# Fitting a minibinder to a tick von Hippel-Lindau protein

The surface this minibinder covered had two parts: a set of strands rich in aromatic side chains, and neighboring loops that offered backbone and polar groups for hydrogen bonding. It belonged to a putative von Hippel-Lindau protein from ticks (Ixodoidea). All structures and binding outcomes here were computed, not measured.

Target sequence: MSAGDVPPGLSGPSLVPSFVRFVNRTGRRVDVIWLDYNGTRVKYKSLEPAQVFDVDTFVNHPWIFRDSLTHDRLVVRHREVFLPPEPGRAGPGGERTRRIVPITLPVYSLKENCFQEIRKRIAPPDAICKTEIPTALQQEFLQFLQQR

Starting binder: GEEEEAAFRLFFMMPAGASPAQEALYRRIYRAAKEMDAEELRRLLEEELPPEERETMRKRLLYNAPLLEPRQRRFLRRFFRQ

Predicted complex (target, then binder):
């Protein structure tokens, strides 16, 4: 991916409508988030596992997905930023079919998986300073907790 | 009609949790833009829309103007150049 291939962090001109159906294929509650014209996150809906959410949006308007509780990043087809595609052909009555967009868990690194487990077991987060975990990893864990 | 309602909803991509009052305000803004009513549009944006939403609404109107008729699109470009 070249520098020109980085997905946009905000929505541009709304030229071509795109009709999508987000499907939560994770075991988490998922926030479905639109990145608006200023790059501001706008939460459209929270989806319980297996719930769906239909949205009329536009080609190349970026969407992201987060665990509602933990803010862990989620993905569509292994990408954190979803760009709605060109719409499909209209059906016999002129109607458009919705593009099914499954939201899934990424393959988290071993470190990320470990930090997620530590997060579940240590409360409050600053209690990590009382563990025998090396100081550098304690700092990485605290940074991990600040990620959105 | 149904076409007008669908066009309105697409234009605003209504955020989750929009109240009836917010939706009503957006309908008035939409109508003012389509009727090219500069005085009413200015009043709505400056007096009724929360100040923190003004820049986003400006960009929405300009970025979604291609969904409107050419005269309405030109009106919005002129309106916001001031």
């Amino acid at each position: 991916m070249s520098a020109g291939d980085v997905p946009p962090g905000l929505s541009g001109p709304s030229l071509v409508p795109s009709f999508v159906r987000f499907v939560n294929r994770t075991g988490r509650r998922v926030d479905v988030i639109w990145l608006d014209y200023n790059g501001t996150r706008v939460k459209y809906k929270s989806l319980e596992p297996a719930q769906v959410f239909d949205v009329d949006t536009f080609v190349n308007h970026p969407w992201i997905f987060r665990d509602s509780l933990t803010h862990d990043r989620l993905v569509v087809r292994h990408r954190e930023v979803f760009l709605p595609p060109e719409p499909g052909r209209a059906g016999p009555g002129g109607e458009r079919t919705r593009r099914i967009v499954p939201i899934t868990l990424p393959v988290y690194s071993l470190k990320e998986n470990c930090f997620q487990e530590i997060r579940k077991r240590i409360a409050p987060p600053d209690a990590i300073c009382k563990t025998e975990i090396p100081t550098a990893l304690q700092q990485e864990f605290l940074q991990f907790l600040q990620q959105r | 009609g149904e076409e007008e309602e669908a066009a309105f909803r697409l234009f605003f991509m209504m955020p989750a949790g929009a109240s009836p009052a917010q939706e009503a305000l957006y309908r008035r803004i939409y109508r003012a833009a389509k009727e090219m009513d500069a005085e009413e549009l200015r009043r709505l944006l400056e007096e009724e829309l929360p100040p923190e939403e003004r820049e986003t609404m400006r960009k929405r109107l300009l970025y979604n103007a291609p969904l409107l008729e050419p005269r309405q699109r030109r009106f919005l470009r002129r309106f916001f150049r001031q």

The 82-residue binder reached this surface through Leu10 in helix 1, Met13 in the following loop, and one face of helix 4. Each candidate was built on the best design so far, the incumbent, and compared with it.

## N64Y

Per the model, N64Y probably lowered affinity sharply. Asn64, in helix 4, had hydrogen-bonded to the target's Ser14 and Tyr37, whereas the mutant could not be placed reliably. A bulky ring may not have fitted where the small amide linked two loops.

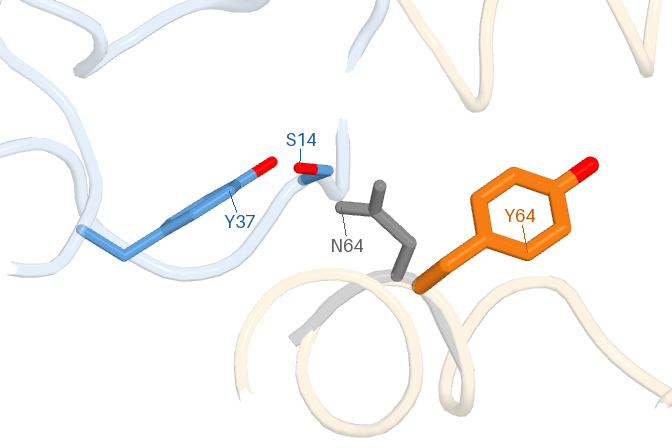
N64Y beside target Ser14 and Tyr37, with the old side chain gray, the new one orange and target residues blue. Throughout, dashed lines are the polar contacts of just the one model drawn; the text goes by what most predictions agree on, which may be fewer bonds.

## M13H and Y63W

The M13H/Y63W variant was predicted to lose much of its affinity. Met13 had nestled among target Trp34, Tyr44, Thr57, Phe58 and Trp63, while the binder's Tyr63 lay against target Gly12, Pro13 and Tyr37. No dependable binding mode emerged, and either mutation could have been responsible.

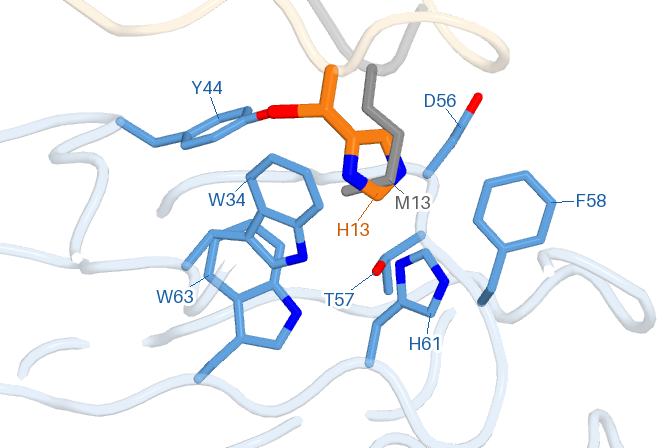
M13H among target residues including Trp34, Tyr44, Phe58 and Trp63.

## Y63L, N64F and P66G

Adding Y63L, N64F and P66G was expected to make binding far weaker. Tyr63 and Asn64 had both hydrogen-bonded to target Ser14, and Pro66 had touched target Leu15. The new complex was too uncertain to interpret, though it again put a ring at position 64.

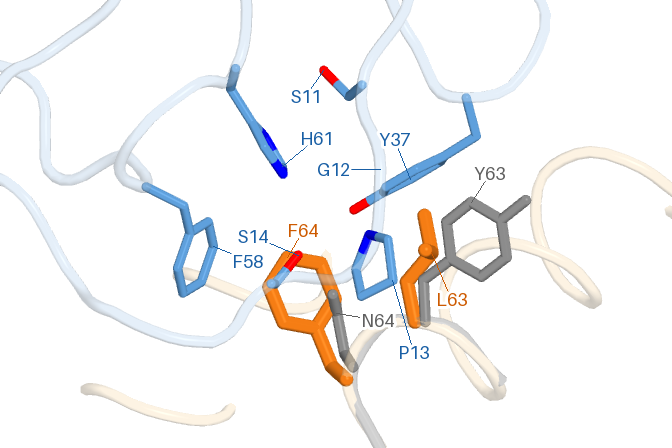
Y63L and N64F overlaid on the incumbent's pose, near target Pro13, Ser14 and Tyr37.

## T56L and P66T

Engineered into the incumbent, T56L and P66T roughly preserved predicted binding. Position 56 traded a hydrogen bond to target Asn38 for packing against Asp36 and Tyr37. Thr66 still met target Leu15 and added a bond to the Ser14 backbone. The exchanges may have balanced out, and neither was kept.

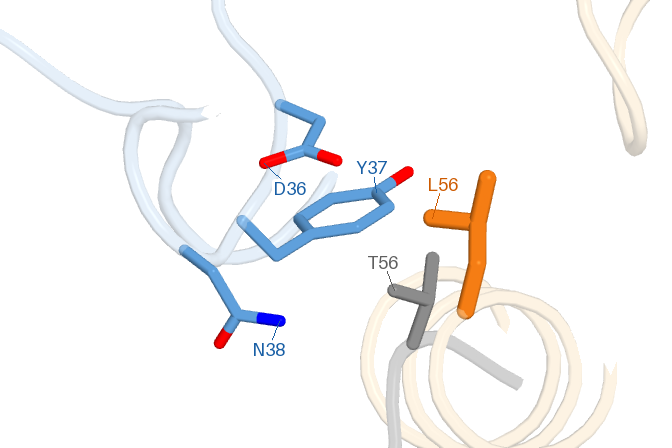
T56L beside target Asp36, Tyr37 and Asn38.

## M13L and R60G

With M13L and R60G, modelled binding came out far weaker than for the incumbent, without a trustworthy placement. Branched leucine may have fitted Met13's aromatic pocket poorly, while glycine removed the helix 4 side chain that had leaned on target Tyr37.

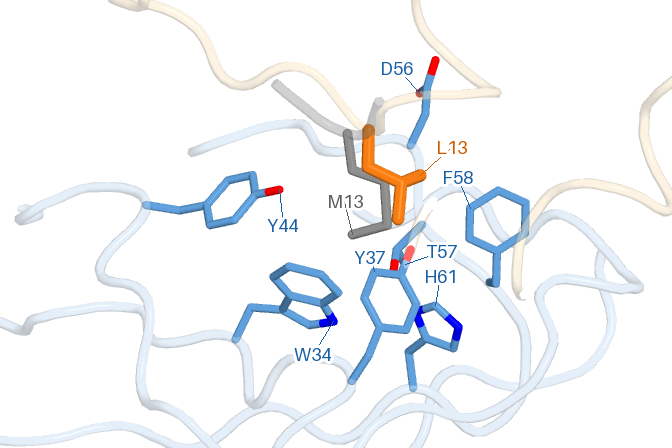
M13L superimposed on the incumbent's pose, near target Trp34, Tyr44 and Phe58.

## E55L, R60M and Y63F

With E55L, R60M and Y63F, computed affinity fell. Position 55 still only grazed target Asn38, Met60 still met target Tyr37, and Phe63 retained the tyrosine's packing and backbone bond. The contacts did not explain the decline.

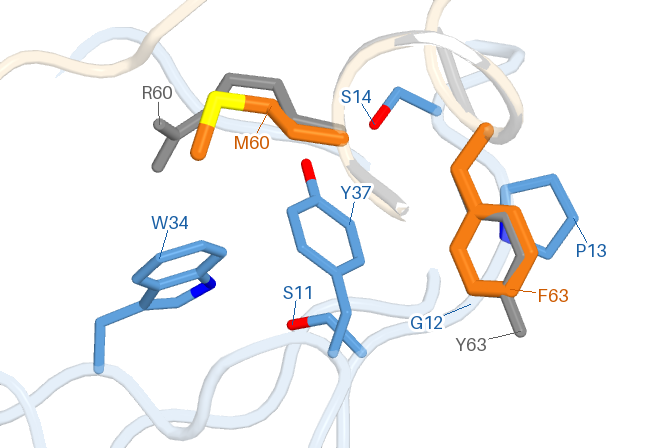
Y63F and R60M near target Gly12, Pro13, Ser14 and Tyr37.

## K59Y, Y63R and L67A

According to the model, K59Y, Y63R and L67A probably cut affinity severely. Lys59 had touched target Tyr37 and hydrogen-bonded to Asn38, and Leu67 had rested on target Phe58. Three helix 4 contact residues changed at once and no convincing complex formed, leaving the cause unresolved.

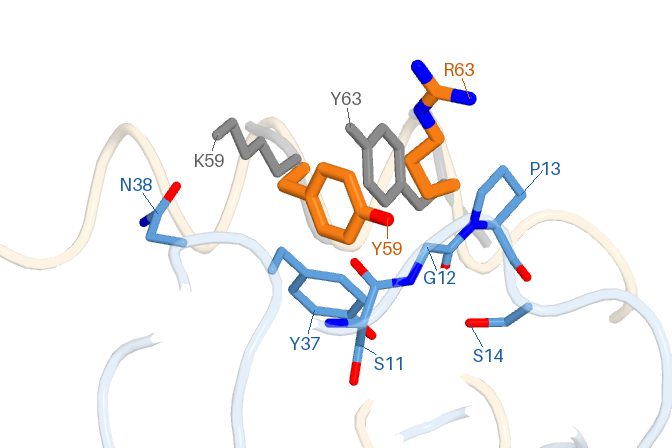
Y63R and K59Y laid onto the incumbent's pose, near target Pro13, Tyr37 and Asn38.

## K59Q

The K59Q variant was predicted to gain affinity, and it became the incumbent. Neutral glutamine kept the contact with target Tyr37 and the bond to Asn38. Elsewhere, the binder's Arg60 and the backbone of Phe12 gained hydrogen bonds to target Tyr44, while Arg60 left target Tyr37 and Tyr63 left target Gly12. The benefit may therefore have been indirect.

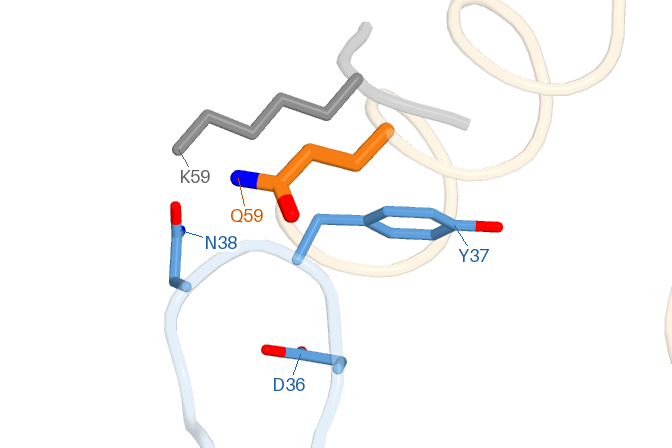
K59Q beside target Asp36, Tyr37 and Asn38.

## F12P and L67K

Introducing F12P and L67K was expected to weaken binding greatly, and the binder's position became uncertain. Proline may have distorted the end of helix 1, where the Phe12 backbone had bonded to target Tyr44. Lysine brought a charge where Leu67 had met the target's hydrophobic Leu15 and Phe58.

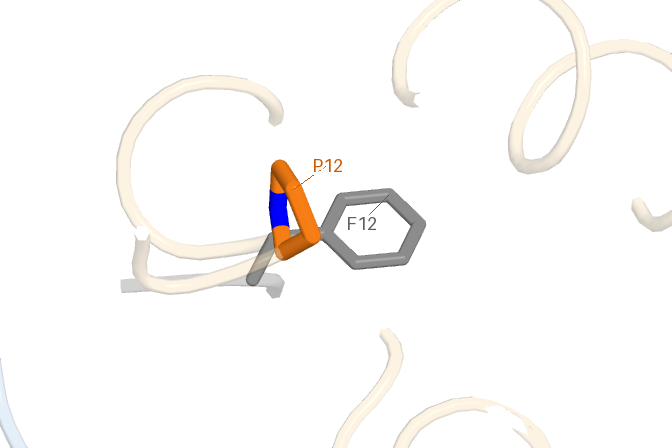
F12P overlaid on the incumbent's pose, with no target residue close enough to draw.

## Q59L, P66V and L67Y

Built into the incumbent, Q59L, P66V and L67Y tightened modelled binding, and all three were carried forward. Leu59 lay against target Tyr37 and Asn38 without glutamine's hydrogen bond, and Val66 merely brushed target Ser14. Tyr67 stayed on target Phe58 while bonding to the backbone of Ser14 and Leu15, and binder Asn64 also gained a bond to Ser14. Tyrosine's ring and hydroxyl plausibly suited this mixed surface, though the mutation was not tested alone.

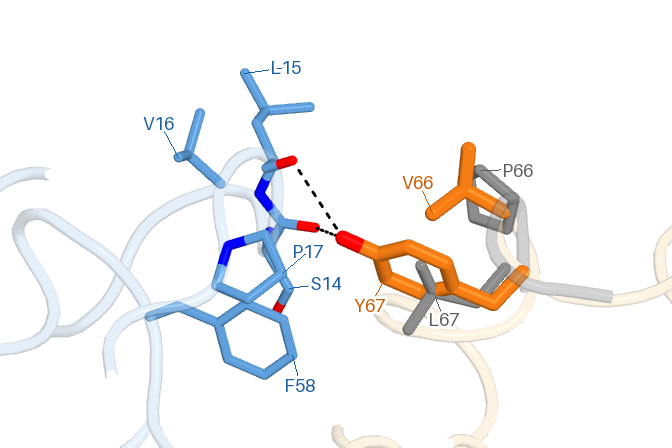
L67Y and P66V near target Ser14, Leu15, Pro17 and Phe58.

## L10R, R60Y and V66S

With L10R, R60Y and V66S, predicted binding came out much weaker, with no reliable arrangement to inspect. Leu10 had covered target Pro17, Asp56 and Phe58, and Arg60 had engaged target Trp34 and Tyr44. Disturbing either seemed likelier to matter than replacing the peripheral Val66.

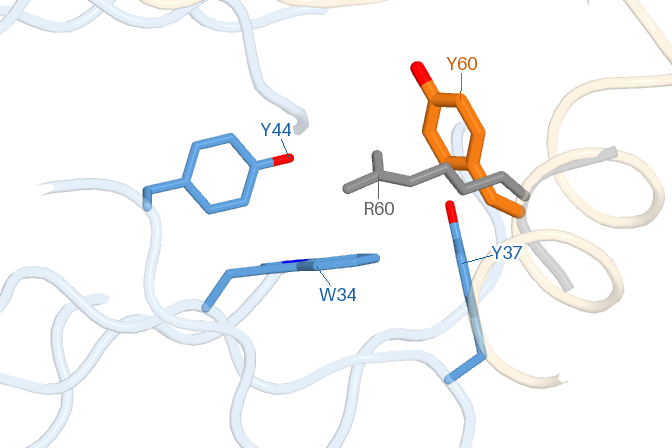
R60Y superimposed on the incumbent's pose, near target Trp34, Tyr37 and Tyr44.

## P15E

With P15E, computed affinity dropped steeply. Pro15, in the binder's loop, had sat against target Tyr44 and Phe53. Glutamate kept only Phe53, the binder shifted, and its Asn64 lost a bond to target Tyr37. A flexible, charged residue was probably a poor substitute for a rigid ring on this aromatic patch.

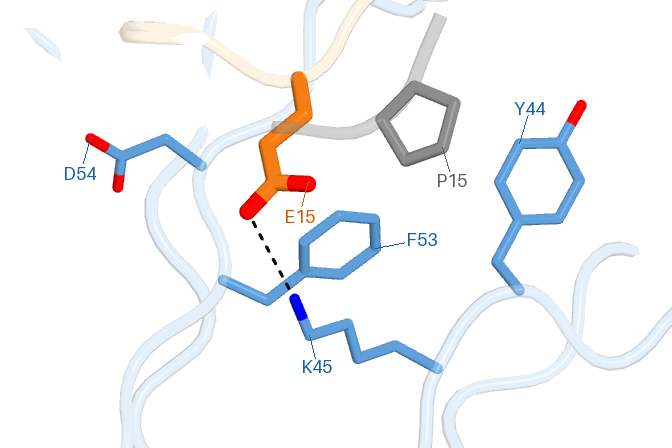
P15E near target Tyr44, Lys45, Phe53 and Asp54.

## M13H

Per the model, M13H alone probably lowered affinity by a wide margin. Histidine hydrogen-bonded to target Tyr44 and His61 but lost methionine's contacts with target Trp63 and Asp56. Binder Tyr67 also lost its bond to target Leu15. Polar bonds apparently could not replace a well-filled hydrophobic pocket.

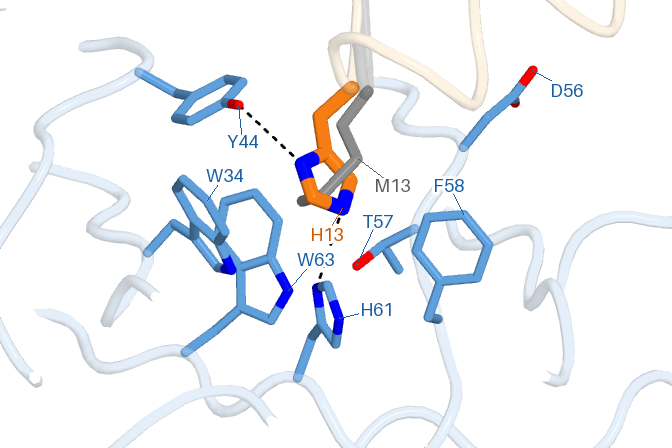
M13H among target Trp34, Tyr44, His61 and Trp63.

## M13L and R60K

The M13L/R60K variant was predicted to lose a great deal of affinity. Lys60 reproduced arginine's contacts, but Leu13, like histidine, touched target His61 and missed Trp63 and Asp56. Helix 4 also lost some hold on target Pro13 and Tyr37. This hinted that methionine's reach mattered, although R60K could have contributed.

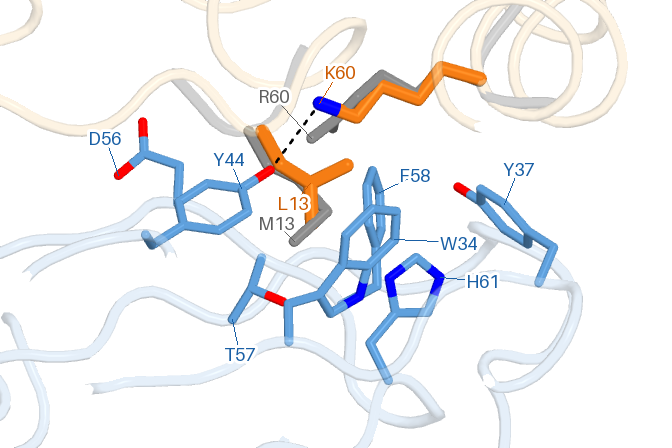
M13L and R60K near target Trp34, Tyr44, Phe58 and His61.

## Y67E

Adding Y67E was expected to make binding weaker. Glutamate found no lasting partner, giving up tyrosine's packing on target Phe58 and its bonds to Ser14 and Leu15. The binder's Tyr63 and Ala65 gained backbone bonds to Ser14, but Met13 and Asn64 lost hydrogen bonds. Tyr67 seemed to help seat the wider interface.

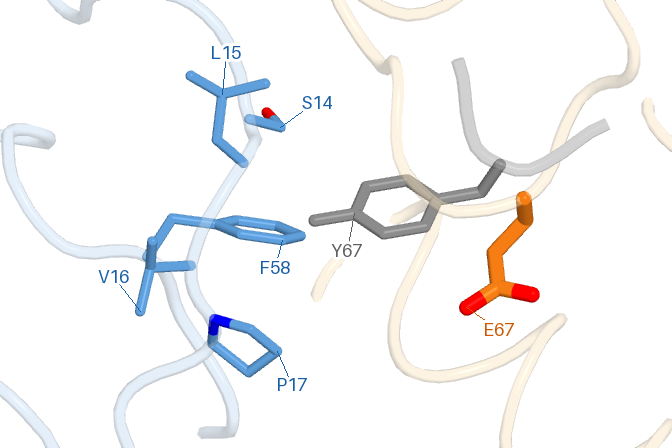
Y67E beside target Ser14, Leu15 and Phe58.

## L10V and P15Q

Engineered into the incumbent, L10V and P15Q greatly loosened predicted binding. The shorter Val10 no longer reached target Asp56, Gln15 kept proline's partners, and Asn64 lost its bond to target Tyr37. Lost loop rigidity would fit the P15E result, but the two mutations were not separated.

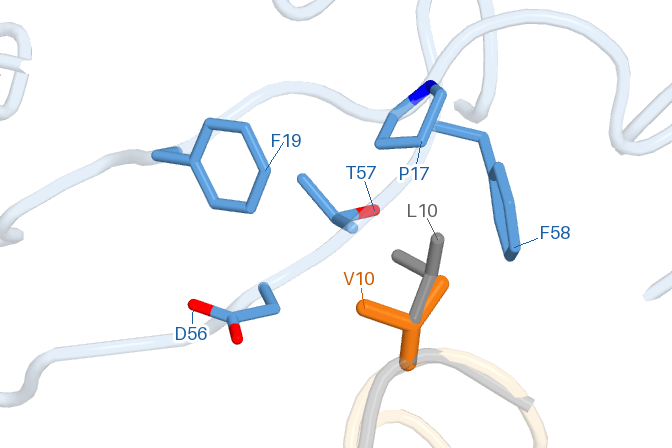
L10V near target Pro17, Asp56 and Phe58.

## L10Q

With L10Q, modelled binding came out about equal to the incumbent's, so leucine stayed. Glutamine retained the packing and added bonds to the backbone of target Asp56 and Thr57, while binder Asn64 lost its bond to target Tyr37. Reach may have mattered more here than hydrophobicity.

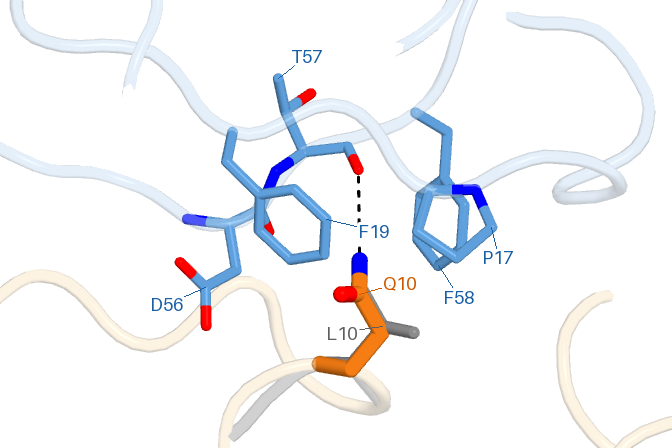
L10Q near target Pro17, Asp56, Thr57 and Phe58.

## T56R and L59K

With T56R and L59K, predicted affinity rose, and both were kept. Thr56 had touched target Trp34 and hydrogen-bonded to Asp36. Arginine formed a salt bridge with that aspartate and extended the packing to target Tyr37 and Val42. Lys59 restored a bond to target Asn38 as binder Glu55 lost its own, and Arg60 moved from target Trp34 and Tyr44 to Tyr37. The charge pairing was a plausible cause, but no candidate isolated it.

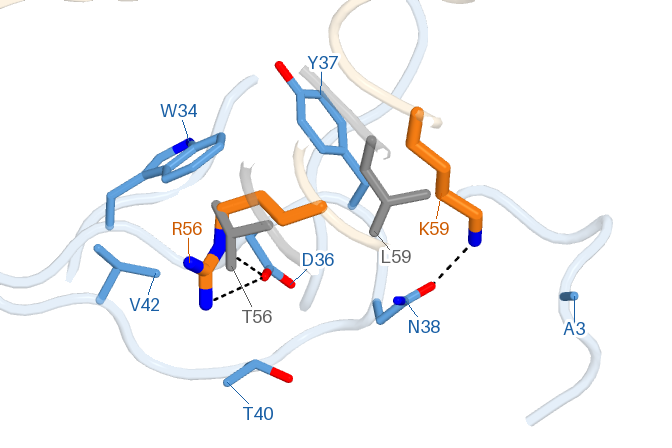
T56R and L59K near target Trp34, Asp36, Tyr37, Asn38 and Val42.

## What this target wanted

That candidate was the best overall, with far better predicted binding than the start and a confidently modelled interface. Because position 59 had returned to lysine, the net mutations were T56R, P66V and L67Y.

Final binder: GEEEEAAFRLFFMMPAGASPAQEALYRRIYRAAKEMDAEELRRLLEEELPPEERERMRKRLLYNAVYLEPRQRRFLRRFFRQ

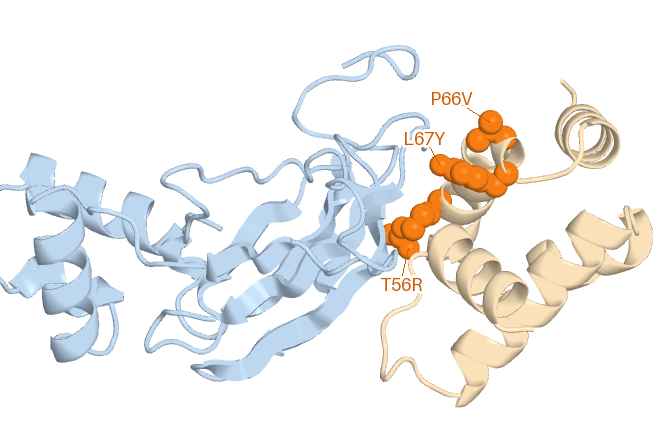
The final complex, with the target pale blue, the binder pale orange and side chains that differ from the start as orange spheres.

On the target's aromatic strands, the predictions favored a long, flexible methionine at binder position 13, reaching target Trp63, and a rigid proline at 15 against target Tyr44 and Phe53. Position 10 accepted leucine or glutamine, both spanning target Pro17, Asp56 and Phe58.

Along helix 4, they favored side chains that combined packing with polar bonds: arginine at 56 opposite target Asp36, accompanied by lysine at 59, and tyrosine at 67 between target Phe58 and the Ser14 loop. The best design also retained Tyr63 against target Pro13 and Tyr37, the small Asn64 bonded to target Ser14, and Arg60. Positions 59 and 66 appeared more permissive.

The predictions argued most directly against histidine at 13 and glutamate at 15 or 67, all polar replacements on aromatic surfaces, and against a bulky ring at 64.